The target is the Choice-of-anchor D domain-containing protein from Collybiopsis luxurians FD-317 M1.

Target sequence: MSAGNVSQLVVSNHGSFDASMWLIVGPGAAYALNPVIEAGNINVTFDLTTVRALNNGDQFTVRAVSGQGIQANNTTVLTFTRNSTDNARYSVTGIAVAPGISFQGIHPI

Starting minibinder: MNKYFDENGVLDFDKFQEDYLASGKLSPRKEKIVTKILFLHARNRGKGKFSDEDREEFERLKEELQ

Predicted complex (target, then binder):
Amino acid sequence: MSAGNVSQLVVSNHGSFDASMWLIVGPGAAYALNPVIEAGNINVTFDLTTVRALNNGDQFTVRAVSGQGIQANNTTVLTFTRNSTDNARYSVTGIAVAPGISFQGIHPI
Amino acid sequence: MNKYFDENGVLDFDKFQEDYLASGKLSPRKEKIVTKILFLHARNRGKGKFSDEDREEFERLKEELQ
């Protein structure tokens, strides 16, 4: 059961590294979001309706990847719904060799 | 001429990803290569032209995805 339905992600990078954000839709089905979030950039919005690989109702998790290729995988499952007026918020933390990511809740756009 | 670069030398990463990555499973090897491409793209962000060296690196990484 997913934590909710969203059409956007809002990511704040409190870490000391530039973070590549990924959607994990299923086993081996990964999609990298553009752009990479520079260290210290807050409230960066990703409009998921522009991601053509996502279908309405797809479930996904969110991953942050550092420039050293180290992954931080968040375990919260969300549902993409094209018409949703909500976003999911995430905080990226840590350093390039020890990145972290936490789910911060679902909020209205 | 590479179809993923616009006239200003800016990489259309979404088009590249759609063509190479979106419909298939990514092995750990391919995820690592895509990560390198994405950070290469970030270094050359849409405000600047890819250097000849970075364009060559992009082509090498693209070849490795095959």

Every structure and binding outcome here is a computed prediction; none is measured in an assay.

Q: In the model, does swapping the binder's aspartate 14 to leucine and arginine 45 to methionine tighten or loosen the complex?

A: It loosens the modelled complex. Two charges, in helix 1 and a loop, give way to hydrophobic side chains. Neither this mutant nor the starting design docks reliably, so contacts cannot say why.

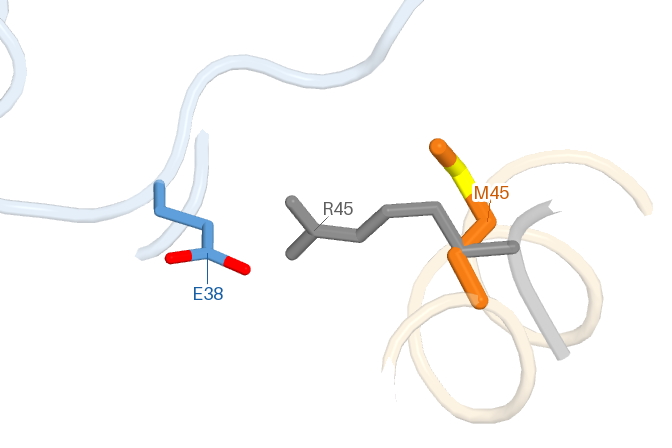
Arginine 45 to methionine near target Glu38, with the old side chain gray, the new orange and target residues blue. In every panel, a dashed line is a polar contact in that particular model; some don't hold up in repeat predictions, and the text doesn't count them.

Q: Does a mutant taking glutamate 18 to glutamine and phenylalanine 39 to leucine retain, exceed or fall short of the starting design's predicted binding?

A: It falls short. Helix 1 loses a charge and helix 2 an aromatic ring, with no dependable pose to show which matters.

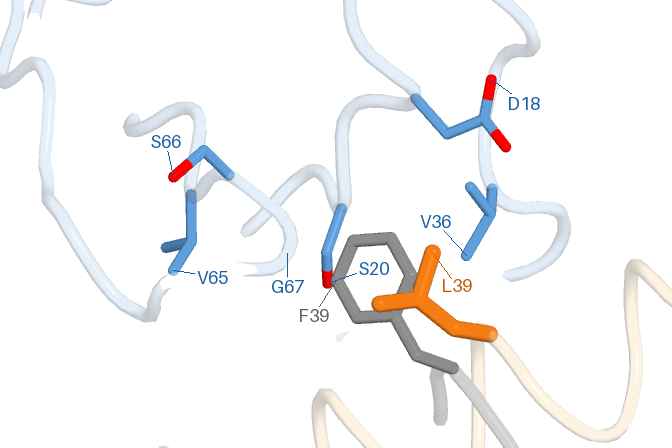
Phenylalanine 39 to leucine, with target Asp18, Ser20 and Val36.

Q: What's the computed verdict on valine 34 to arginine with phenylalanine 39 to histidine?

A: Unfavorable: weaker predicted binding. Both swaps make helix 2 more polar, perhaps spoiling a hydrophobic surface, though the binder's placement is uncertain.

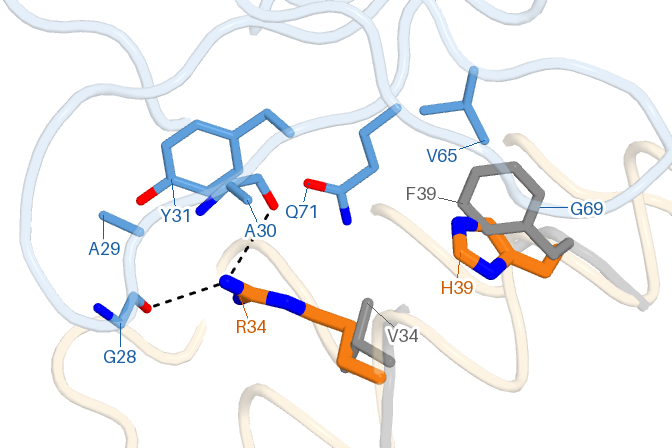
Valine 34 to arginine and phenylalanine 39 to histidine near target Ala30, Tyr31 and Val65, old binder overlaid on the new pose.

Q: Suppose we swap threonine 35 to tyrosine. Is binding predicted to drop?

A: Yes, it is predicted to drop. The ring may be too bulky for this spot on helix 2, but no trustworthy structure confirms that.

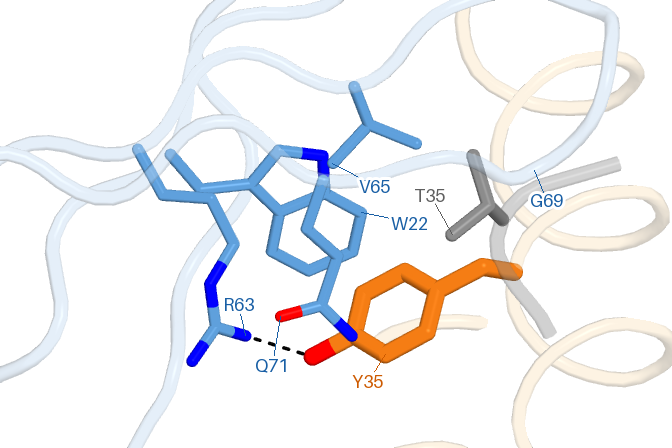
Threonine 35 to tyrosine near target Trp22, Arg63 and Val65, old binder overlaid on the new pose.

Q: Do aspartate 14 to tyrosine, glutamine 17 to leucine and leucine 26 to histidine together favor or disfavor binding?

A: They disfavor it in the model. Helix 1 becomes greasier and the following loop more polar, and the pose remains too doubtful to interpret. We keep the starting design.

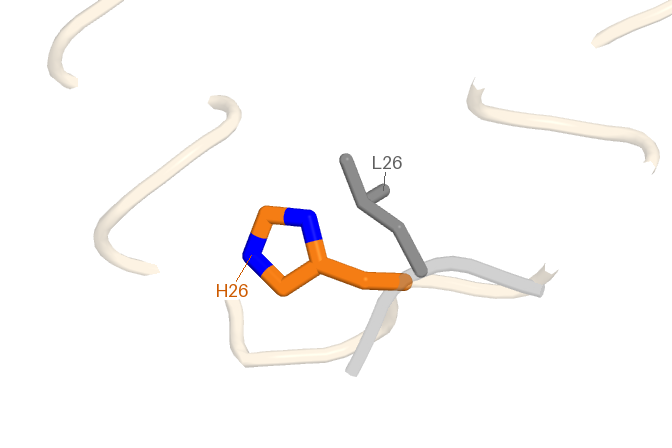
Leucine 26 to histidine, old binder overlaid on the new pose, with no target residue near enough to draw.

Q: Does threonine 35 to valine tighten or loosen the modelled complex?

A: Neither; it fares about the same, and the swap is set aside. Yet with a methyl replacing the hydroxyl, we can now read a pose: Val35 rests against the target's hydrophobic Trp22 and Val65.

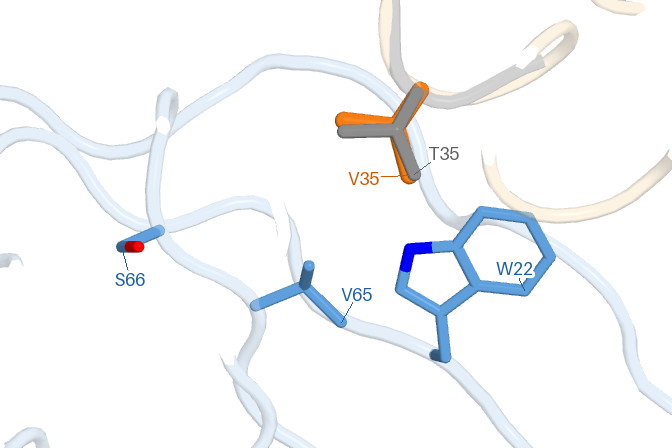
Threonine 35 to valine, with target Trp22, Val65 and Ser66.

Q: With valine 34 to leucine and phenylalanine 39 to alanine, does the mutant match, exceed or fall short of the best design so far?

A: Its predicted binding falls short. Helix 2 gains a little bulk at one position and loses a whole ring at another. No settled pose emerges to explain the result.

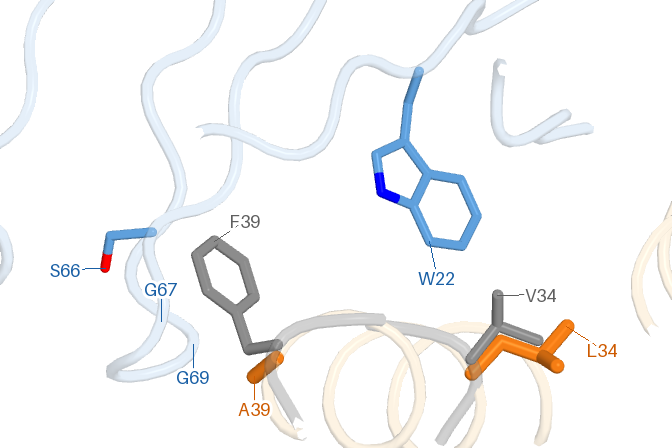
Valine 34 to leucine and phenylalanine 39 to alanine near target Trp22, Ser66 and Gly67, old binder overlaid on the new pose.

Q: What's the verdict on phenylalanine 13 to methionine?

A: Indifferent: no real change in predicted binding. The flexible Met13, on helix 1, only grazes target Asn34, which presumably adds little. The starting design stays.

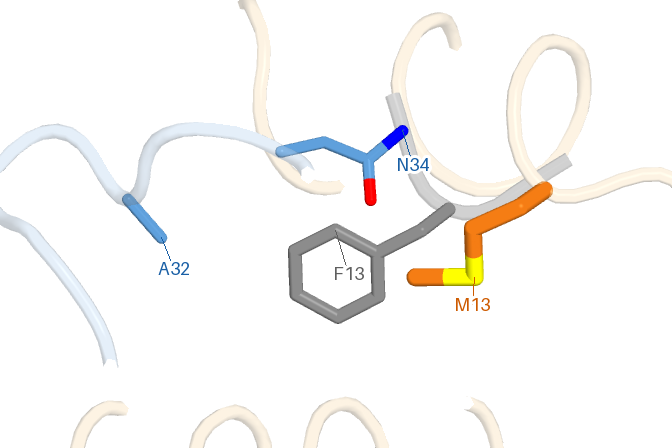
Phenylalanine 13 to methionine, with target Ala32 and Asn34.

Q: Assume we swap tyrosine 20 to glutamine and leucine 38 to methionine. Is binding predicted to drop?

A: No, it is predicted to rise, making this the best design so far. Where the start has no reliable placement, Met38 on helix 2 now lies against the target loop of Asn34, Pro35 and Val36. Its pliable chain may mold to that surface. Gln20 makes no lasting target contact, but the swaps arrive together, so neither earns sole credit.

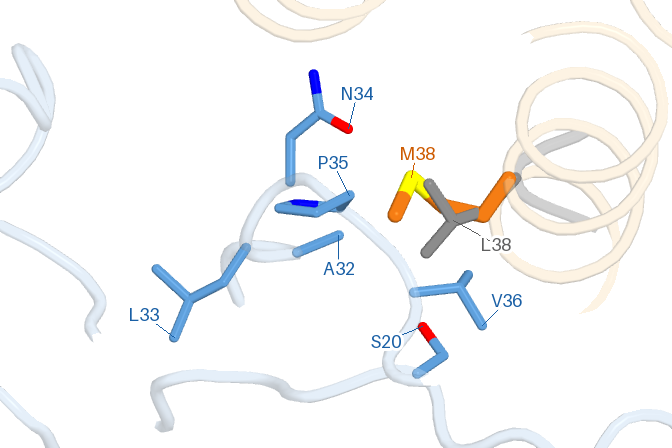
Leucine 38 to methionine, with target Asn34, Pro35 and Val36.

Q: Does adding histidine 41 to serine favor binding or disfavor it?

A: The prediction favors it, and we keep it. His41, on helix 2, only brushes target Asn34, and Ser41 holds no steady contact. Elsewhere, binder Phe13 settles onto Asn34, while binder Lys25 stops packing against target Gly28. The smaller side chain may let the binder reseat itself.

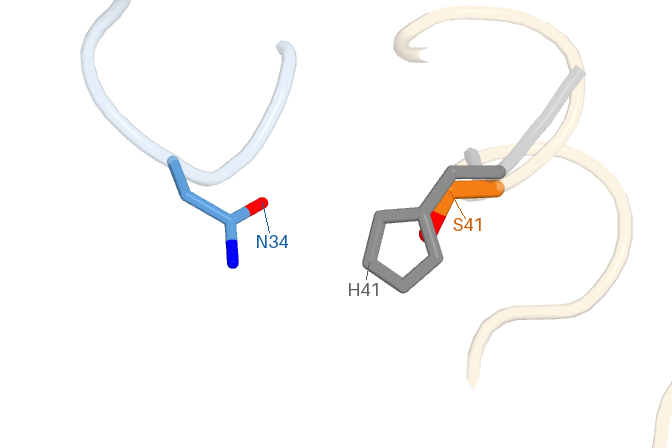
Histidine 41 to serine, with target Asn34.

Q: Do methionine 38 to alanine and phenylalanine 39 to histidine tighten or loosen the modelled complex?

A: They loosen it greatly. Beforehand, Met38 covers target Ala32, Asn34, Pro35 and Val36, while Phe39 sits against target Asp18, Ser20, Val36, Ser66 and Gly67. Afterward, the binder has no convincing placement. Shortening one side chain and making its neighbor polar probably dismantles a central patch of packing.

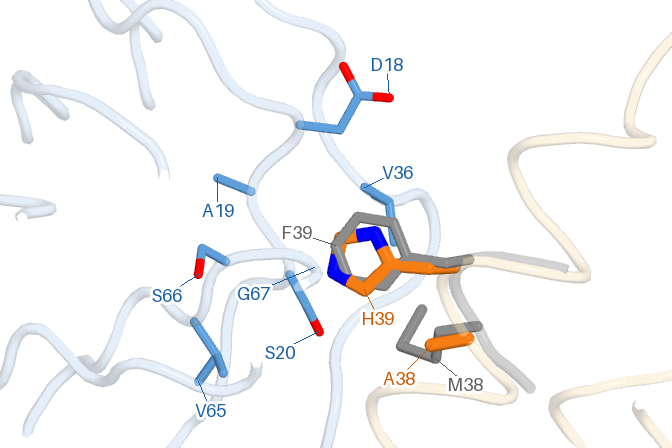
Methionine 38 to alanine and phenylalanine 39 to histidine, with target Asp18, Ser20 and Val36.

Q: Does threonine 35 to valine, paired with phenylalanine 50 to tryptophan, retain, exceed or fall short of the predicted binding of the best design so far?

A: It exceeds it, and both swaps carry forward. Thr35 merely skims target Trp22, Val65 and Ser66; Val35 packs against the first two, a plausible hydrophobic match. Loop position 50 has no steady target contact with either ring. Since valine alone is neutral in the starting design, the gain could depend on Trp50 or the intervening swaps.

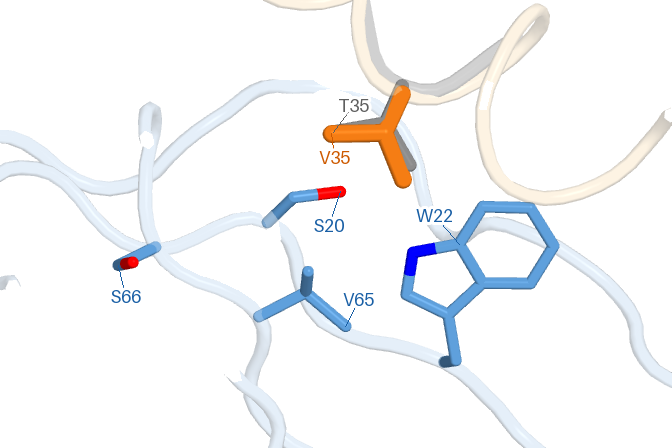
Threonine 35 to valine, with target Ser20, Trp22, Val65 and Ser66.

Q: What's the verdict on aspartate 14 to threonine with phenylalanine 39 to leucine?

A: Strongly unfavorable: much weaker predicted binding, and no reliable pose. Asp14 has only a glancing contact with target Asn34, whereas Phe39 spans the patch around target Ser20, Val36 and Gly67. Losing the broad ring is the likelier cause, although no mutant changes it alone.

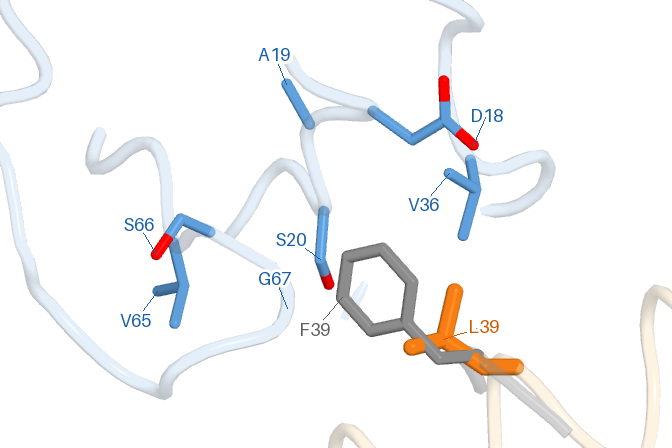
Phenylalanine 39 to leucine, with target Ser20, Val36 and Gly67.

Q: Suppose we swap glycine 9 to aspartate, glutamine 17 to asparagine and leucine 21 to alanine. Is binding predicted to drop?

A: No, it is predicted to rise, and all three stay. Asn17 keeps glutamine's hydrogen bond to the target's Ala32 backbone, though it no longer packs on that residue. Positions 17 and 21 both still lean on target Tyr31, and loop position 9 remains without steady contact.

Binder Asp14 gains a salt bridge, packing and a backbone hydrogen bond with target Arg52, while binder Leu26, Met38 and Ala42 lose packing on target Trp22, Ala32 and Val36, respectively. Shorter side chains may let helix 1 tilt toward Arg52.

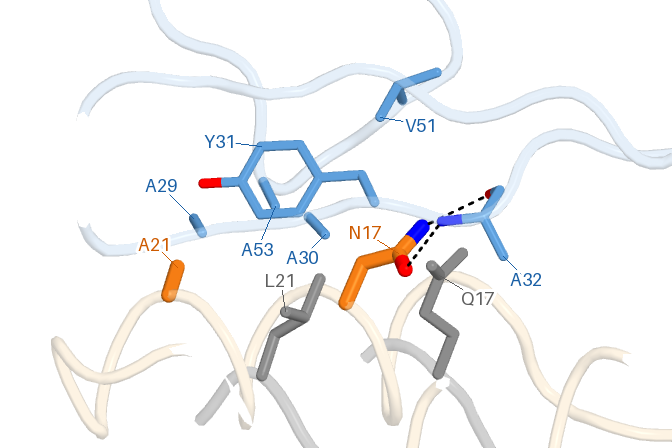
Glutamine 17 to asparagine and leucine 21 to alanine near target Tyr31 and Ala32, old binder overlaid on the new pose.

Q: Do asparagine 17 to glutamine and glutamate 31 to methionine favor or disfavor binding?

A: They heavily disfavor it in the model, and the pose becomes uncertain. Glu31, on helix 2, lies against target Trp22 and Ala30 and forms a salt bridge with target Arg63, which methionine cannot make. Glutamine reaches target Tyr31 and Ala32 in earlier designs, so the lost charge seems the stronger suspect, though the longer amide may no longer fit.

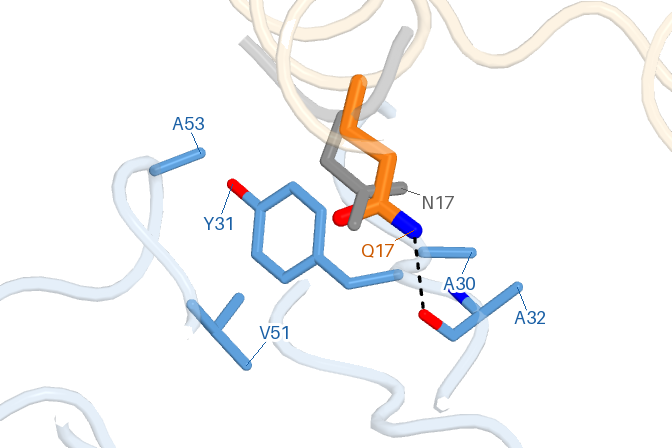
Asparagine 17 to glutamine, with target Tyr31 and Ala32.

Q: Does lysine 32 to arginine tighten or loosen the modelled complex?

A: Neither; it is essentially unchanged, and Lys32 stays. The swap preserves a positive charge on helix 2, and neither side chain steadily engages the target.

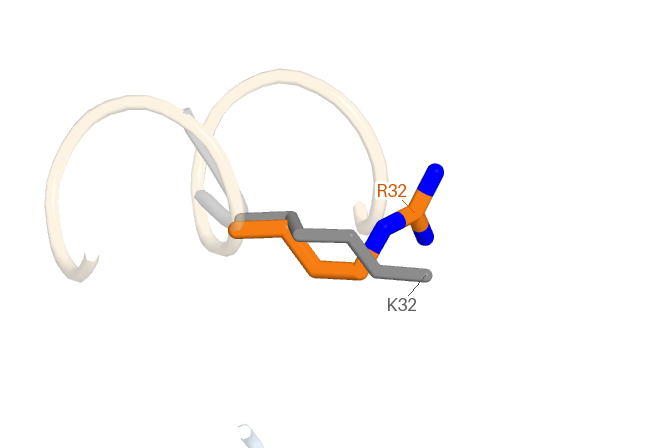
Lysine 32 to arginine, with no target residue near enough to draw.

The overall best carries Asp9, Asn17, Gln20, Ala21, Val35, Met38, Ser41 and Trp50. It is predicted to bind far better than the start, with a confidently modelled interface.

Final sequence: MNKYFDENDVLDFDKFNEDQAASGKLSPRKEKIVVKIMFLSARNRGKGKWSDEDREEFERLKEELQ

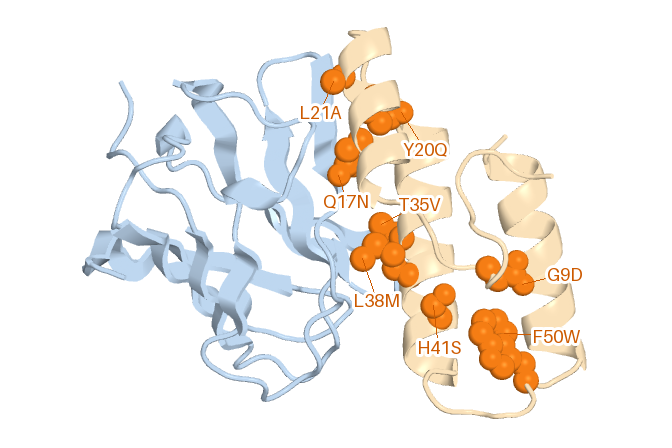
The final complex, target pale blue and binder pale orange, with side chains that differ from the start as orange spheres.

So what does this target want? On helix 2, the predictions favor compact hydrophobic Val34 and Val35 against target Trp22, flexible Met38 against target Val36, and aromatic Phe39 across the patch around target Ser20 and Gly67. On helix 1, the favored design sets aromatic Phe13 on target Ala32 and Asn34, Phe16 on Trp22, and short Asn17 and Ala21 beside target Tyr31, with the amide bonding to Ala32's backbone. Binder Lys25 and Leu26 meet the target around Gly28 through a backbone hydrogen bond and hydrophobic packing.

Complementary charges complete the modelled interface: binder Asp14 and Glu18 with target Arg52, binder Glu31 with target Arg63, and binder Arg45 with target Glu38. The predictions argue against tyrosine at binder position 35 and, on the evidence of combined swaps only, against replacing Phe39, shortening Met38 or stripping these paired charges.